The surface this nanobody covers lies on a phospholipid scramblase-related protein from Nocardioidaceae. It centers on two target loops, one presenting a pair of leucines and the other a methionine and a proline, with basic side chains nearby. Every structure and outcome here is a computer prediction of binding, and none has been measured.

Target sequence: MQKIEVASIAGGADLAILSEPVLVINQKGKLVELRAEYAIYDRNGLQVAAVRGKRLSSRMQVVDMEGRPLFDLRRESNLLTSKVVVADEYGGKTGRIVPSMNPNKKDRRFKLEDAGNKLIGAVHSDDRGRHRDFHVQDTGGSVVARITKTRASLAKELFTKGDNYVVEFPGHVTGPLRLLSIAAALVVDTAFHQR

Starting nanobody: QVQLQESGGGSVQAGGSLTLSCAASGYSISSFNNGWFRQAPGKENEGVAAISARDGSTTYADSVKGRFTISRDNAKDTVYLRMNSLKPEDTAIYYCASAKPDDSLAGYYPYWGQGTQVTVSS

In silico complex, binder last:
């Protein structure tokens, strides 16, 4: 569909969020550029996107540096579940992030599902109880992303105050699983650090 | 501190009924959302039913709607799950859980019981 191609032509920022091997997600307060809750940088410290919407709200929108929508996170919550639907810039569902609760362990996982609600991956905590290190697996068990909460900058030119989520893509993950991995970093921040 | 204890589990034949109880201590259940979750062999934990602190409204998983009923008795600090028309796929360990309203809306229940086994034979 030609309408989707317009956003992918928009510029280097669109390509960066879909192709960079490392993204840094930083929360520097609520008045970052574009009235954003988070800024997203490449490995060299160039801001490539911003996230609008409060951490506790039902909606967060990821935008480029001109404020154009890239993708959107919406919470669909009830008393039994807190699902996050990820949609493209036209409102088309790309997939969803579904928490899994385990009463006998503090290890929380998130299932990653495609637009048809078929399982395509999962987010696993790597540091038991600290919730600072996670990996994303596809259904074959391959690690497609790593998510790490850190205070240190990964690039010499990047100055960040507060905490960063570093999202690393060791391979060339694309499509829904790429977007869901980026969205998952925002979801884990909200799930583990709002209390 | 908050403590939850389930009872009423056991074995029944398909089509049978059971009622689970969850006794709460250390707090008043009227101020918390209360829920039942289950984990079947080889499957992930899933939500079954919940009841709201604010207005007593109930939520059910699609797989149990029309068969299961959650209720509570605030005077006894006890939450119930009445299970009718039981099927073999209802076989699981059932857990009672509680959360302050803001916590459960974020999908998090910090307080859990130890679980009670329900086995439904065909």
């Amino acid at each position: 569909m030609q309408k989707i191609e317009v956003a992918s032509i928009a510029g280097g920022a669109d390509l960066a969020i879909l192709s960079e091997p490392v993204l840094v997600i930083n929360q520097k307060g609520k008045l970052v550029e574009l009235r954003a809750e988070y800024a997203i940088y490449d490995r060299n410290g160039l801001q490539v996107a911003a996230v609008r919407g409060k951490r506790l709200s039902s909606r967060m929108q990821v935008v480029d540096m001109e404020g154009r929508p890239l993708f959107d996170l919406r919470r669909e919550s009830n008393l039994l579940t807190s699902k996050v639907v990820v949609a493209d810039e036209y409102g088309g569902k790309t997939g969803r992030i579904v928490p899994s609760m385990n009463p006998n362990k503090k290890d929380r996982r998130f299932k990653l599902e495609d637009a048809g609600n078929k399982l395509i991956g999962a987010v696993h905590s790597d540091d038991r109880g600290r919730h600072r290190d996670f990996h994303v697996q596809d259904t074959g068990g391959s690690v497609v992303a790593r998510i790490t909460k850190t205070r240190a900058s990964l690039a010499k030119e990047l100055f960040t105050k507060g905490d960063n989520y570093v999202v690393e893509f060791p391979g060339h993950v694309t499509g829904p699983l790429r977007l869901l991995s980026i969205a998952a970093a925002l979801v884990v921040d909200t799930a583990f650090h709002q209390r | 501190q908050v403590q939850l204890q389930e009872s009423g589990g056991g074995s029944v034949q398909a089509g049978g009924s059971l009622t689970l109880s969850c006794a709460a201590s250390g707090y008043s259940i009227s101020s918390f959302n209360n829920g039942w979750f289950r984990q079947a062999p080889g499957k992930e934990n899933e939500g079954v039913a919940a009841i709201s602190a604010r207005d007593g409204s109930t939520t059910y998983a699609d797989s149990v709607k029309g068969r299961f009923t959650i209720s509570r008795d605030n005077a006894k600090d006890t939450v119930y799950l009445r299970m009718n028309s039981l099927k073999p796929e209802d076989t699981a360990i059932y857990y009672c859980a509680s959360a302050k309203p803001d916590d459960s809306l974020a999908g998090y229940y910090p307080y859990w019981g130890q679980g009670t086994q329900v086995t439904v034979s065909s």

Residues are numbered sequentially along each chain, not by an antibody scheme. At the start, the target's Leu79 lies against the binder's Asn33 (CDR1) and Ala50 (CDR2), and its Leu80 against Ala50 and Thr59. The binder's framework residues Phe37, Asn45, Tyr95 and Trp112 gather around the target's Met101 and Pro103, while Glu44 pairs with the target's Lys111. Mutations always refer to the binder, and each trial builds on the running best.

Trial 1 makes I51H and S52Y in CDR2, where Ile51 and Ser52 only graze the target's Leu79. The prediction places the pair below the running best. No reliable pose emerges. Two new rings may disturb CDR2 beside the leucine, but neither can be singled out.

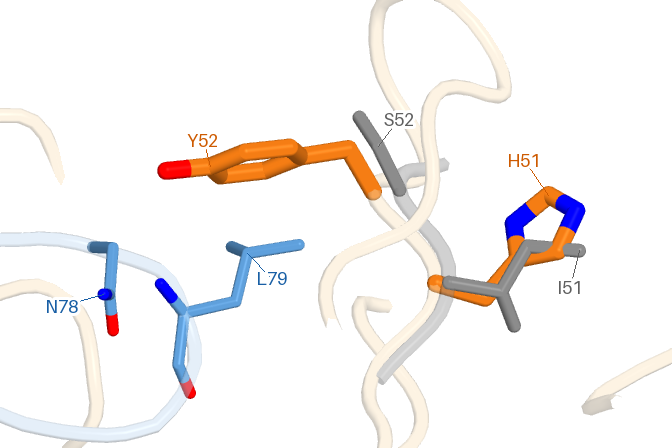
I51H and S52Y laid onto the earlier pose near target Asn78 and Leu79, with old side chains gray, new ones orange and target residues blue. In every panel, a dashed line is a polar contact in that particular model; the text counts only contacts that most of the models share.

Trial 2 combines A50F with A106Q. Ala50 rests on the target's Leu79 and Leu80, and Ala106 in CDR3 brushes its Ser82. It would seem that these leave predicted affinity far lower, with no dependable pose. A phenyl ring may not fit where a methyl group already meets both leucines, though the glutamine could also contribute.

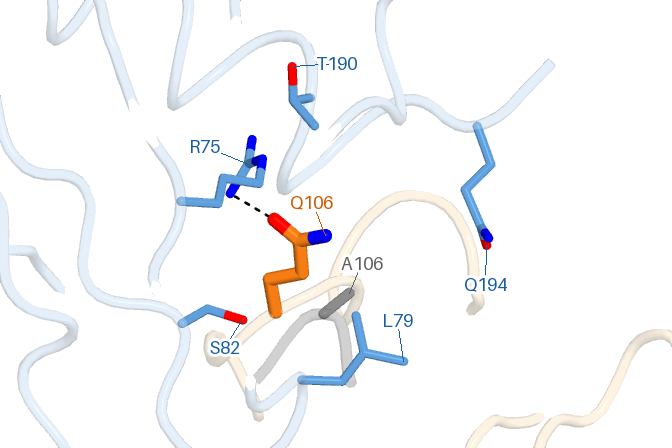
A106Q with target Arg75, Leu79, Ser82, Thr190 and Gln194.

Trial 3 brings A50L, T59L and L105N. Ala50 sits against the target's leucine pair, Thr59 against its Asn78 and Leu80, and Leu105 at the edge of its Ser82. The predicted call is greatly reduced binding, and the placement is uncertain. Leucines facing leucines look compatible, but hydrophobic groups help only if there is room, which may be lacking here.

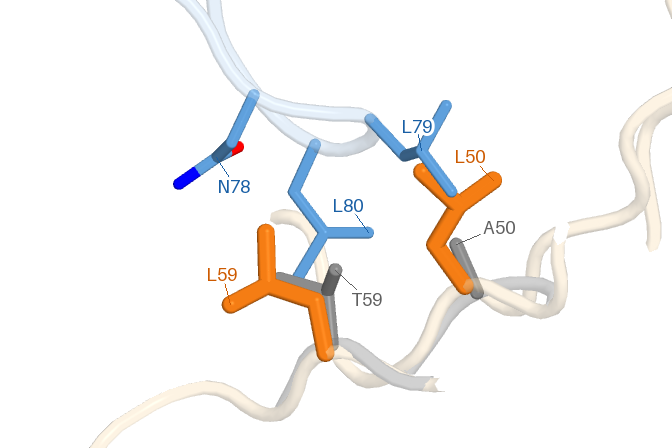
T59L and A50L laid onto the earlier pose at target Asn78, Leu79 and Leu80.

Trial 4 tests A50T, S57R and Y109W. Ala50 contacts both target leucines, the binder's Ser57 skims Leu79, and Tyr109 in CDR3 hydrogen-bonds to the Leu79 backbone. This variant's modelled grip is looser than before, and its pose unresolved. Three larger replacements for Ala50 have now appeared in losing variants, suggesting a tight space, although none was tested alone.

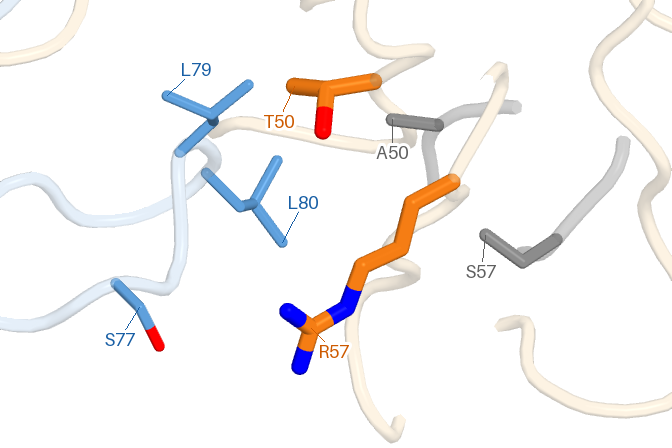
A50T and S57R with target Ser77, Leu79 and Leu80.

Trial 5 pairs S57G with A106M, at residues that lightly touch the target's Leu79 and Ser82, respectively. The binder is predicted to bind about as before. Gly57 and Met106 remain just as marginal, so the longer methionine apparently finds nothing to settle against. The starting design stays the running best.

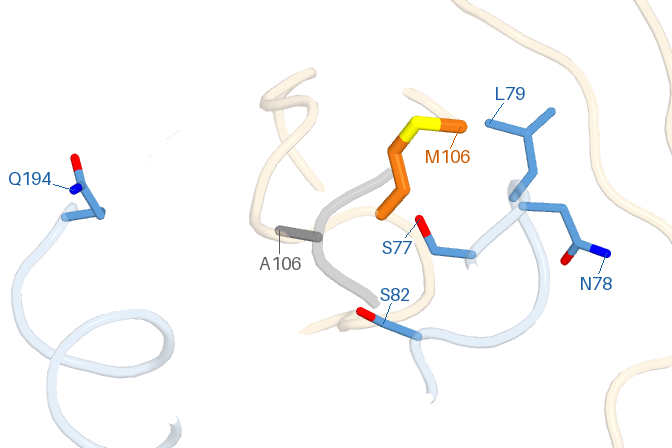
A106M with target Ser77, Asn78, Leu79, Ser82 and Gln194.

Trial 6 introduces S52R and L105H, where the old side chains make only glancing contact with the target's Leu79 and Ser82. Computed binding is essentially unaltered. Arg52 now lies against Leu79, and His105 reaches the target's Thr190, Ala191 and Gln194, hydrogen-bonding to the Thr190 backbone. The binder's Ser104 picks up target Leu56, but Phe37 leaves Met101. Gains and losses may cancel, and the pair is not kept.

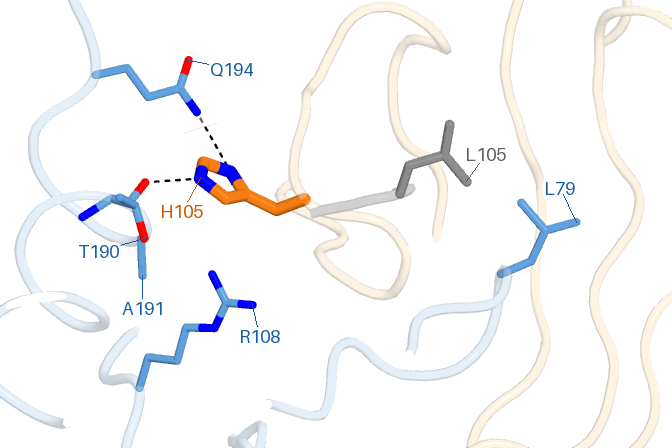
L105H with target Leu79, Arg108, Thr190, Ala191 and Gln194.

Trial 7 makes N34T in CDR1 and D102E in CDR3. Asn34 has no lasting target contact, while Asp102 forms a salt bridge with the target's Arg195. The prediction puts the variant level with the running best, which stays unchanged. Thr34 remains out of contact, and Glu102 trades the bridge for contact with the target's Leu56, suggesting that the bridge contributes little.

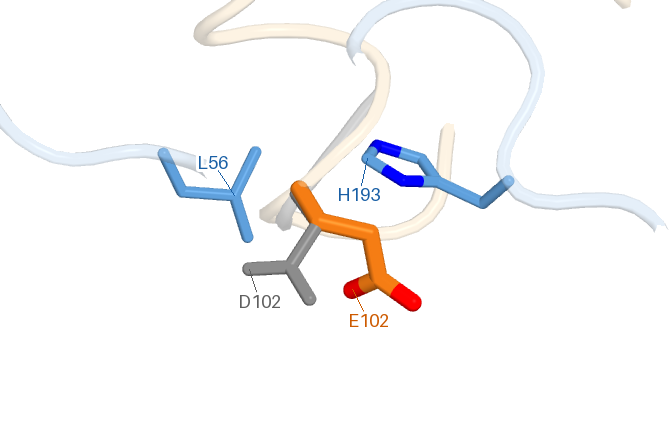
D102E near target Leu56 and His193, with the old binder laid onto the new pose.

Trial 8 combines L105K and Y109V. Leu105 is barely in reach of the target's Ser82, and Tyr109 bonds to its Leu79 backbone. Predicted affinity appears lower, and no trustworthy pose results. Valine has neither the reach nor the hydroxyl of tyrosine, a plausible cost, though the added positive charge could also matter near this basic surface.

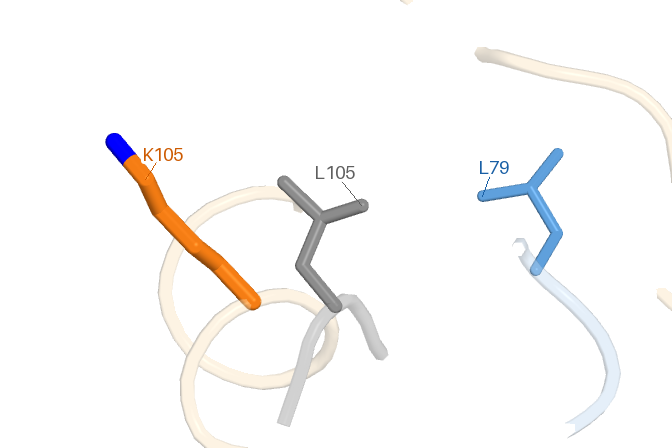
L105K laid onto the earlier pose near target Leu79.

Trial 9 makes A106I and G107F in CDR3. Both old residues brush the target's Ser82, and Gly107 also skims its Met101. Here the predicted call is enhanced binding, and the pair becomes the running best. The pose shifts, setting Ile106 against the target's Val84, Pro99, Val187 and Thr190. Phe107 lies on its Arg75, Leu79 and Met101 and makes a backbone hydrogen bond to Ser82. The binder's Asp102 and Asp103 gain backbone bonds to target Arg75 and Ser58, and Phe37 reaches Leu80, while Asn45 and Thr59 give up some packing. The likely benefit is burial of nonpolar surface that the small residues left uncovered, and the credit is shared.

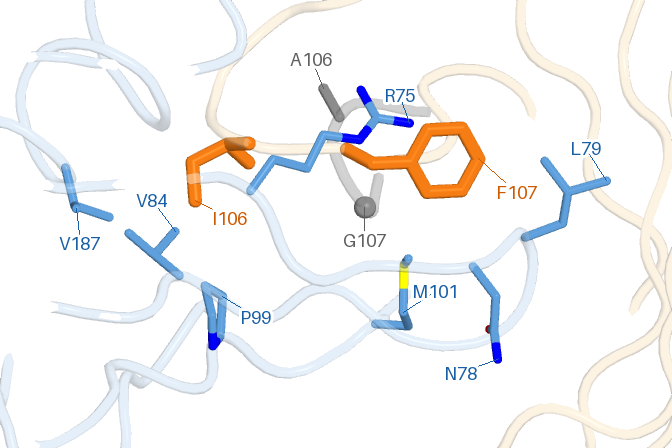
G107F and A106I with target Arg75, Leu79, Val84, Pro99, Met101 and Val187.

Trial 10 tests D102Y, I106Y and Y109V. Asp102 holds the target's Arg75 by a salt bridge and a backbone bond, Ile106 occupies the patch around Val84 and Pro99, and Tyr109 bonds to Leu79 while packing on it and Met101. The modelled grip is far looser, with no settled pose. Several contacts are put at risk together, so the cause cannot be assigned.

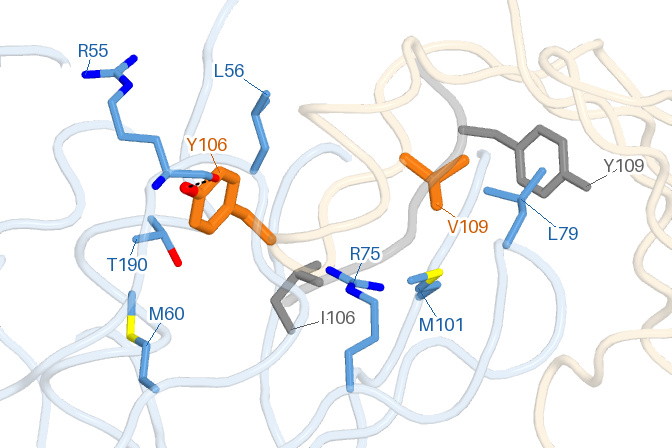
I106Y and Y109V with target Arg55, Leu56, Arg75, Leu79, Met101 and Thr190.

Trial 11 pairs K100R with Y108L in CDR3. Lys100 has no regular partner, and the binder's Tyr108 leans on the target's Arg108. The binder is now predicted to bind more readily, and both mutations are carried forward. Leu108 rests on the target's Pro99, Arg100 stays out of contact, and Ile106 lets go of Thr190. A compact aliphatic group may suit the proline surface, though an indirect effect of Arg100 remains possible.

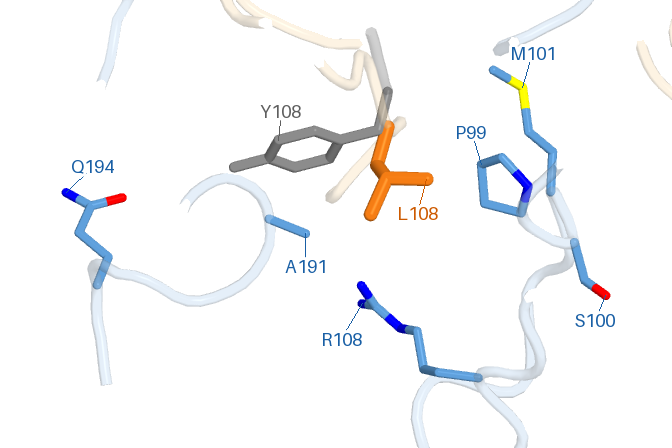
Y108L with target Pro99, Ser100, Met101, Arg108, Ala191 and Gln194.

Trial 12 introduces S52Y and I106H. Ser52 grazes the target's Leu79, and Ile106 nestles against its Val84, Pro99 and Val187. Computed binding is much weaker. In a shifted pose, Tyr52 gains contact with Leu79, but His106 leaves the patch and merely brushes target Arg55. Ala50 loses Leu80, and the backbone bonds from Asp102 and Asp103 disappear. A polar ring probably suits this greasy site poorly, although Tyr52 may share the blame.

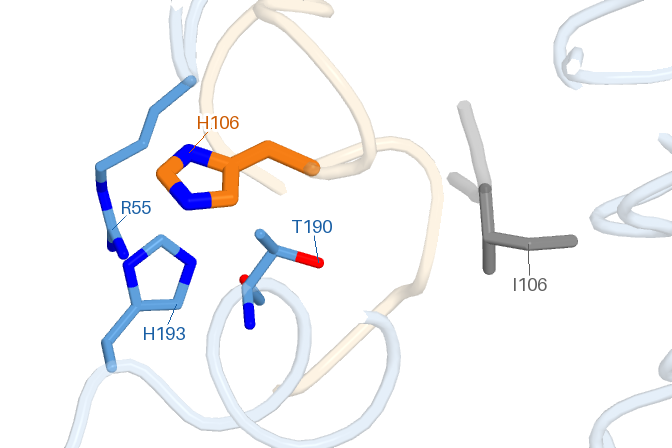
I106H with target Arg55, Thr190 and His193, the old binder laid onto the new pose.

Trial 13 makes D103Y and Y109F. Asp103 bonds backbone to backbone with the target's Ser58, and Tyr109 bonds to Leu79 and packs on it and Met101. The prediction ranks this below the running best. Tyr103 keeps the backbone bond, but Phe109 hardly reaches Leu79, and Asp102 loses its salt bridge to Arg75. Since phenylalanine lacks only the hydroxyl, that group may anchor Tyr109, though the loop has also lost a negative charge.

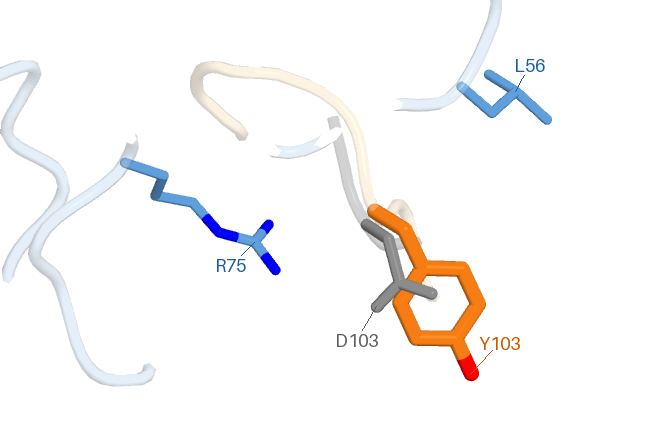
D103Y with target Leu56 and Arg75.

Trial 14 brings T59Y, F107W and L108I. Thr59 meets the target's Asn78 and Leu80, Phe107 its Arg75, Leu79 and Ser82, and Leu108 its Pro99. These would seem to leave predicted affinity lower. Tyr59 adds a hydrogen bond to Asn78, Trp107 keeps the old contacts and packs on Ser82, and Ile108 moves to target Phe192. Despite further gains along CDR3, Tyr109 stops packing on Leu79 and Asp102 loses its salt bridge, so the new contacts may be displacing better ones.

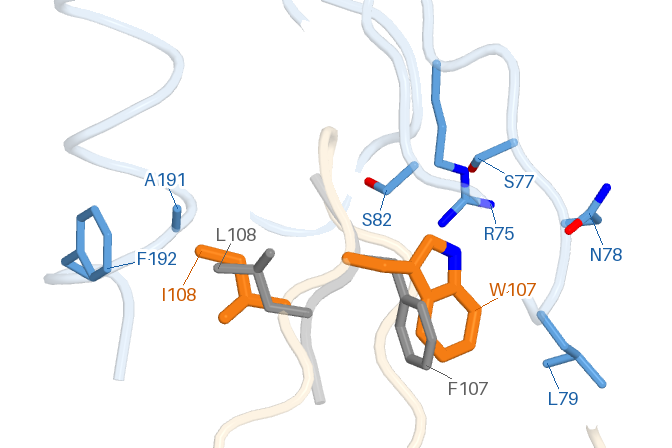
F107W and L108I with target Arg75, Leu79, Ser82, Ala191 and Phe192.

Trial 15 combines S104Y and L105W. The Ser104 backbone bonds to the target's Arg75, while Leu105 now packs on target Met60, Leu73, Arg74 and Val84 and shares a backbone bond with target Ser57. The predicted call is no real change in binding, and the pair is dropped. Both rings make only slight contact, and Asp102 and Asp103 lose their bonds. Ile106 gains a backbone bond to Ser82 and Phe107 reaches target Pro99 and Arg108, which may compensate.

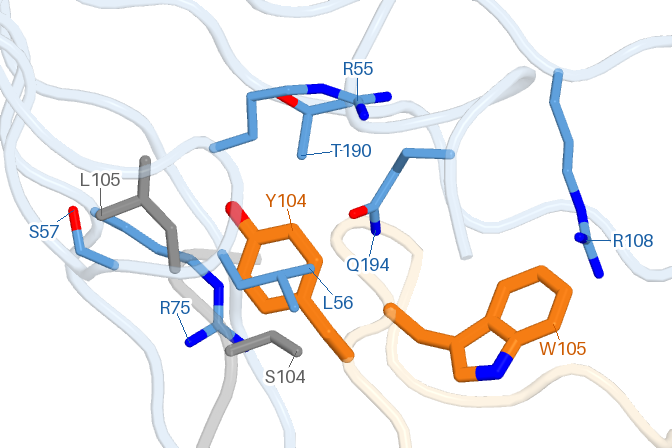
L105W and S104Y with target Leu56, Arg75, Arg108 and Gln194, the old binder laid onto the new pose.

Trial 16 tests N34T, D102E and L105G. Asn34 is out of contact, Asp102 holds the target's Arg75, and Leu105 lies among its Met60, Leu73, Arg74 and Val84. The modelled grip is tighter than before, making this the running best. The pose shifts, and neither Thr34 nor Glu102 keeps a target partner. The backbones of Gly105 and Ile106 bond to Arg75 and Ser82, respectively, and Glu44 gains a salt bridge to target Arg109. Ile106 leaves Val84 and Val187, and Asp103 releases Ser58. Glycine's flexibility may let CDR3 reseat; the other two mutations were neutral in trial 7, though on a different background.

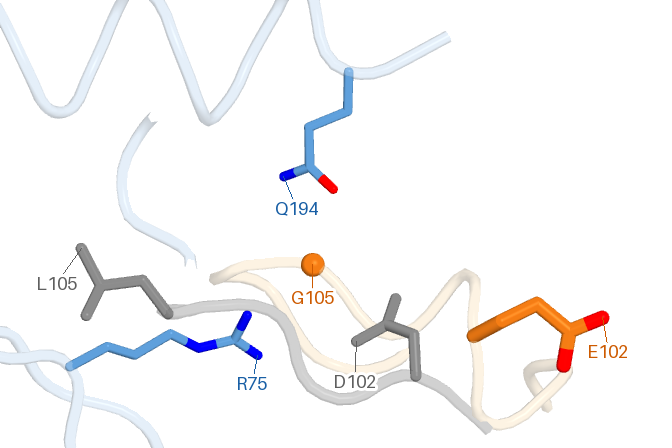
L105G and D102E with target Arg75 and Gln194, the old binder laid onto the new pose.

Trial 17 pairs S52E with G105Y. Ser52 skims the target's Leu79, and the Gly105 backbone bonds to its Arg75. The binder is predicted to bind far less readily. The pose moves: Glu52 lies against Leu79, and Tyr105 loses the bond, only grazing target Thr190 and His193. Glu44 parts from target Arg109, and Phe107 from target Arg108. This loop arrangement may depend on glycine, though placing a charge against leucine could also be costly.

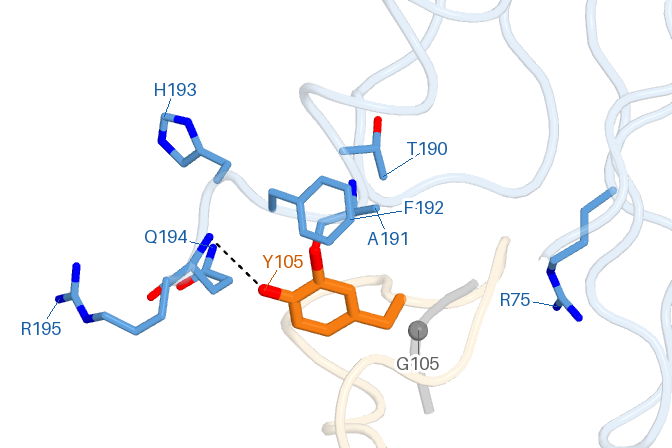
G105Y with target Arg75, Thr190, Ala191, Phe192 and His193.

The best design overall comes from trial 16 and carries N34T, K100R, D102E, L105G, A106I, G107F and Y108L. It is predicted to bind far better than the start, with a confidently modelled interface.

Final nanobody: QVQLQESGGGSVQAGGSLTLSCAASGYSISSFNTGWFRQAPGKENEGVAAISARDGSTTYADSVKGRFTISRDNAKDTVYLRMNSLKPEDTAIYYCASARPEDSGIFLYPYWGQGTQVTVSS

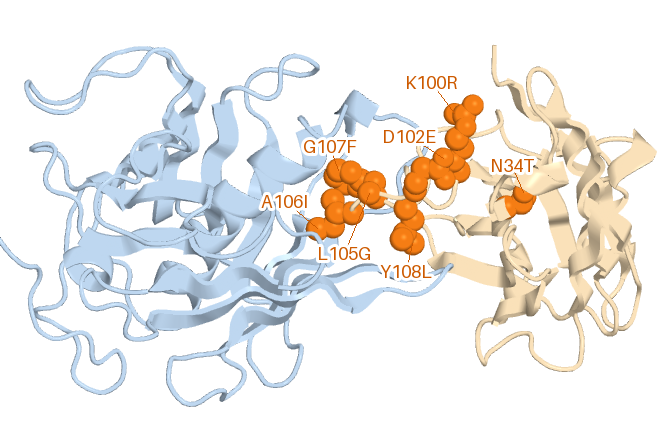
The whole final complex, with the target pale blue, the binder pale orange and side chains that differ from the start as orange spheres.

The predictions favor a hydrophobic run in CDR3. Ile106 covers the target's Pro99, Phe110 and Ala191; Phe107 shares those and adds its Arg108 and Phe192; and Leu108 lies along Leu80, Thr81, Ser82 and Met101. Just before this run, the favored design has Ser104 and a flexible Gly105, both offering backbone hydrogen bonds to the target's Arg75.

Around the target's Leu79 and Leu80, the predictions favor a small Ala50 and a Tyr109 able to bond to the Leu79 backbone, supported by Asn33 and Thr59. Every variant replacing Ala50 or Tyr109 loses ground, although always alongside other mutations. The framework, unchanged throughout, supplies the rest: aromatic Phe37, Tyr95 and Trp112 against the target's Met101 to Pro103 loop, Asn45 bonding to the Met101 backbone, and acidic Glu44 facing Arg109 and Lys111.

The changes to avoid, on these predictions, are larger residues at binder position 50, loss of tyrosine at 109, polar or aromatic side chains at 106, and probably bulk at 105 once the loop has reseated. Added contacts at positions 52 and 59 come with no predicted gain.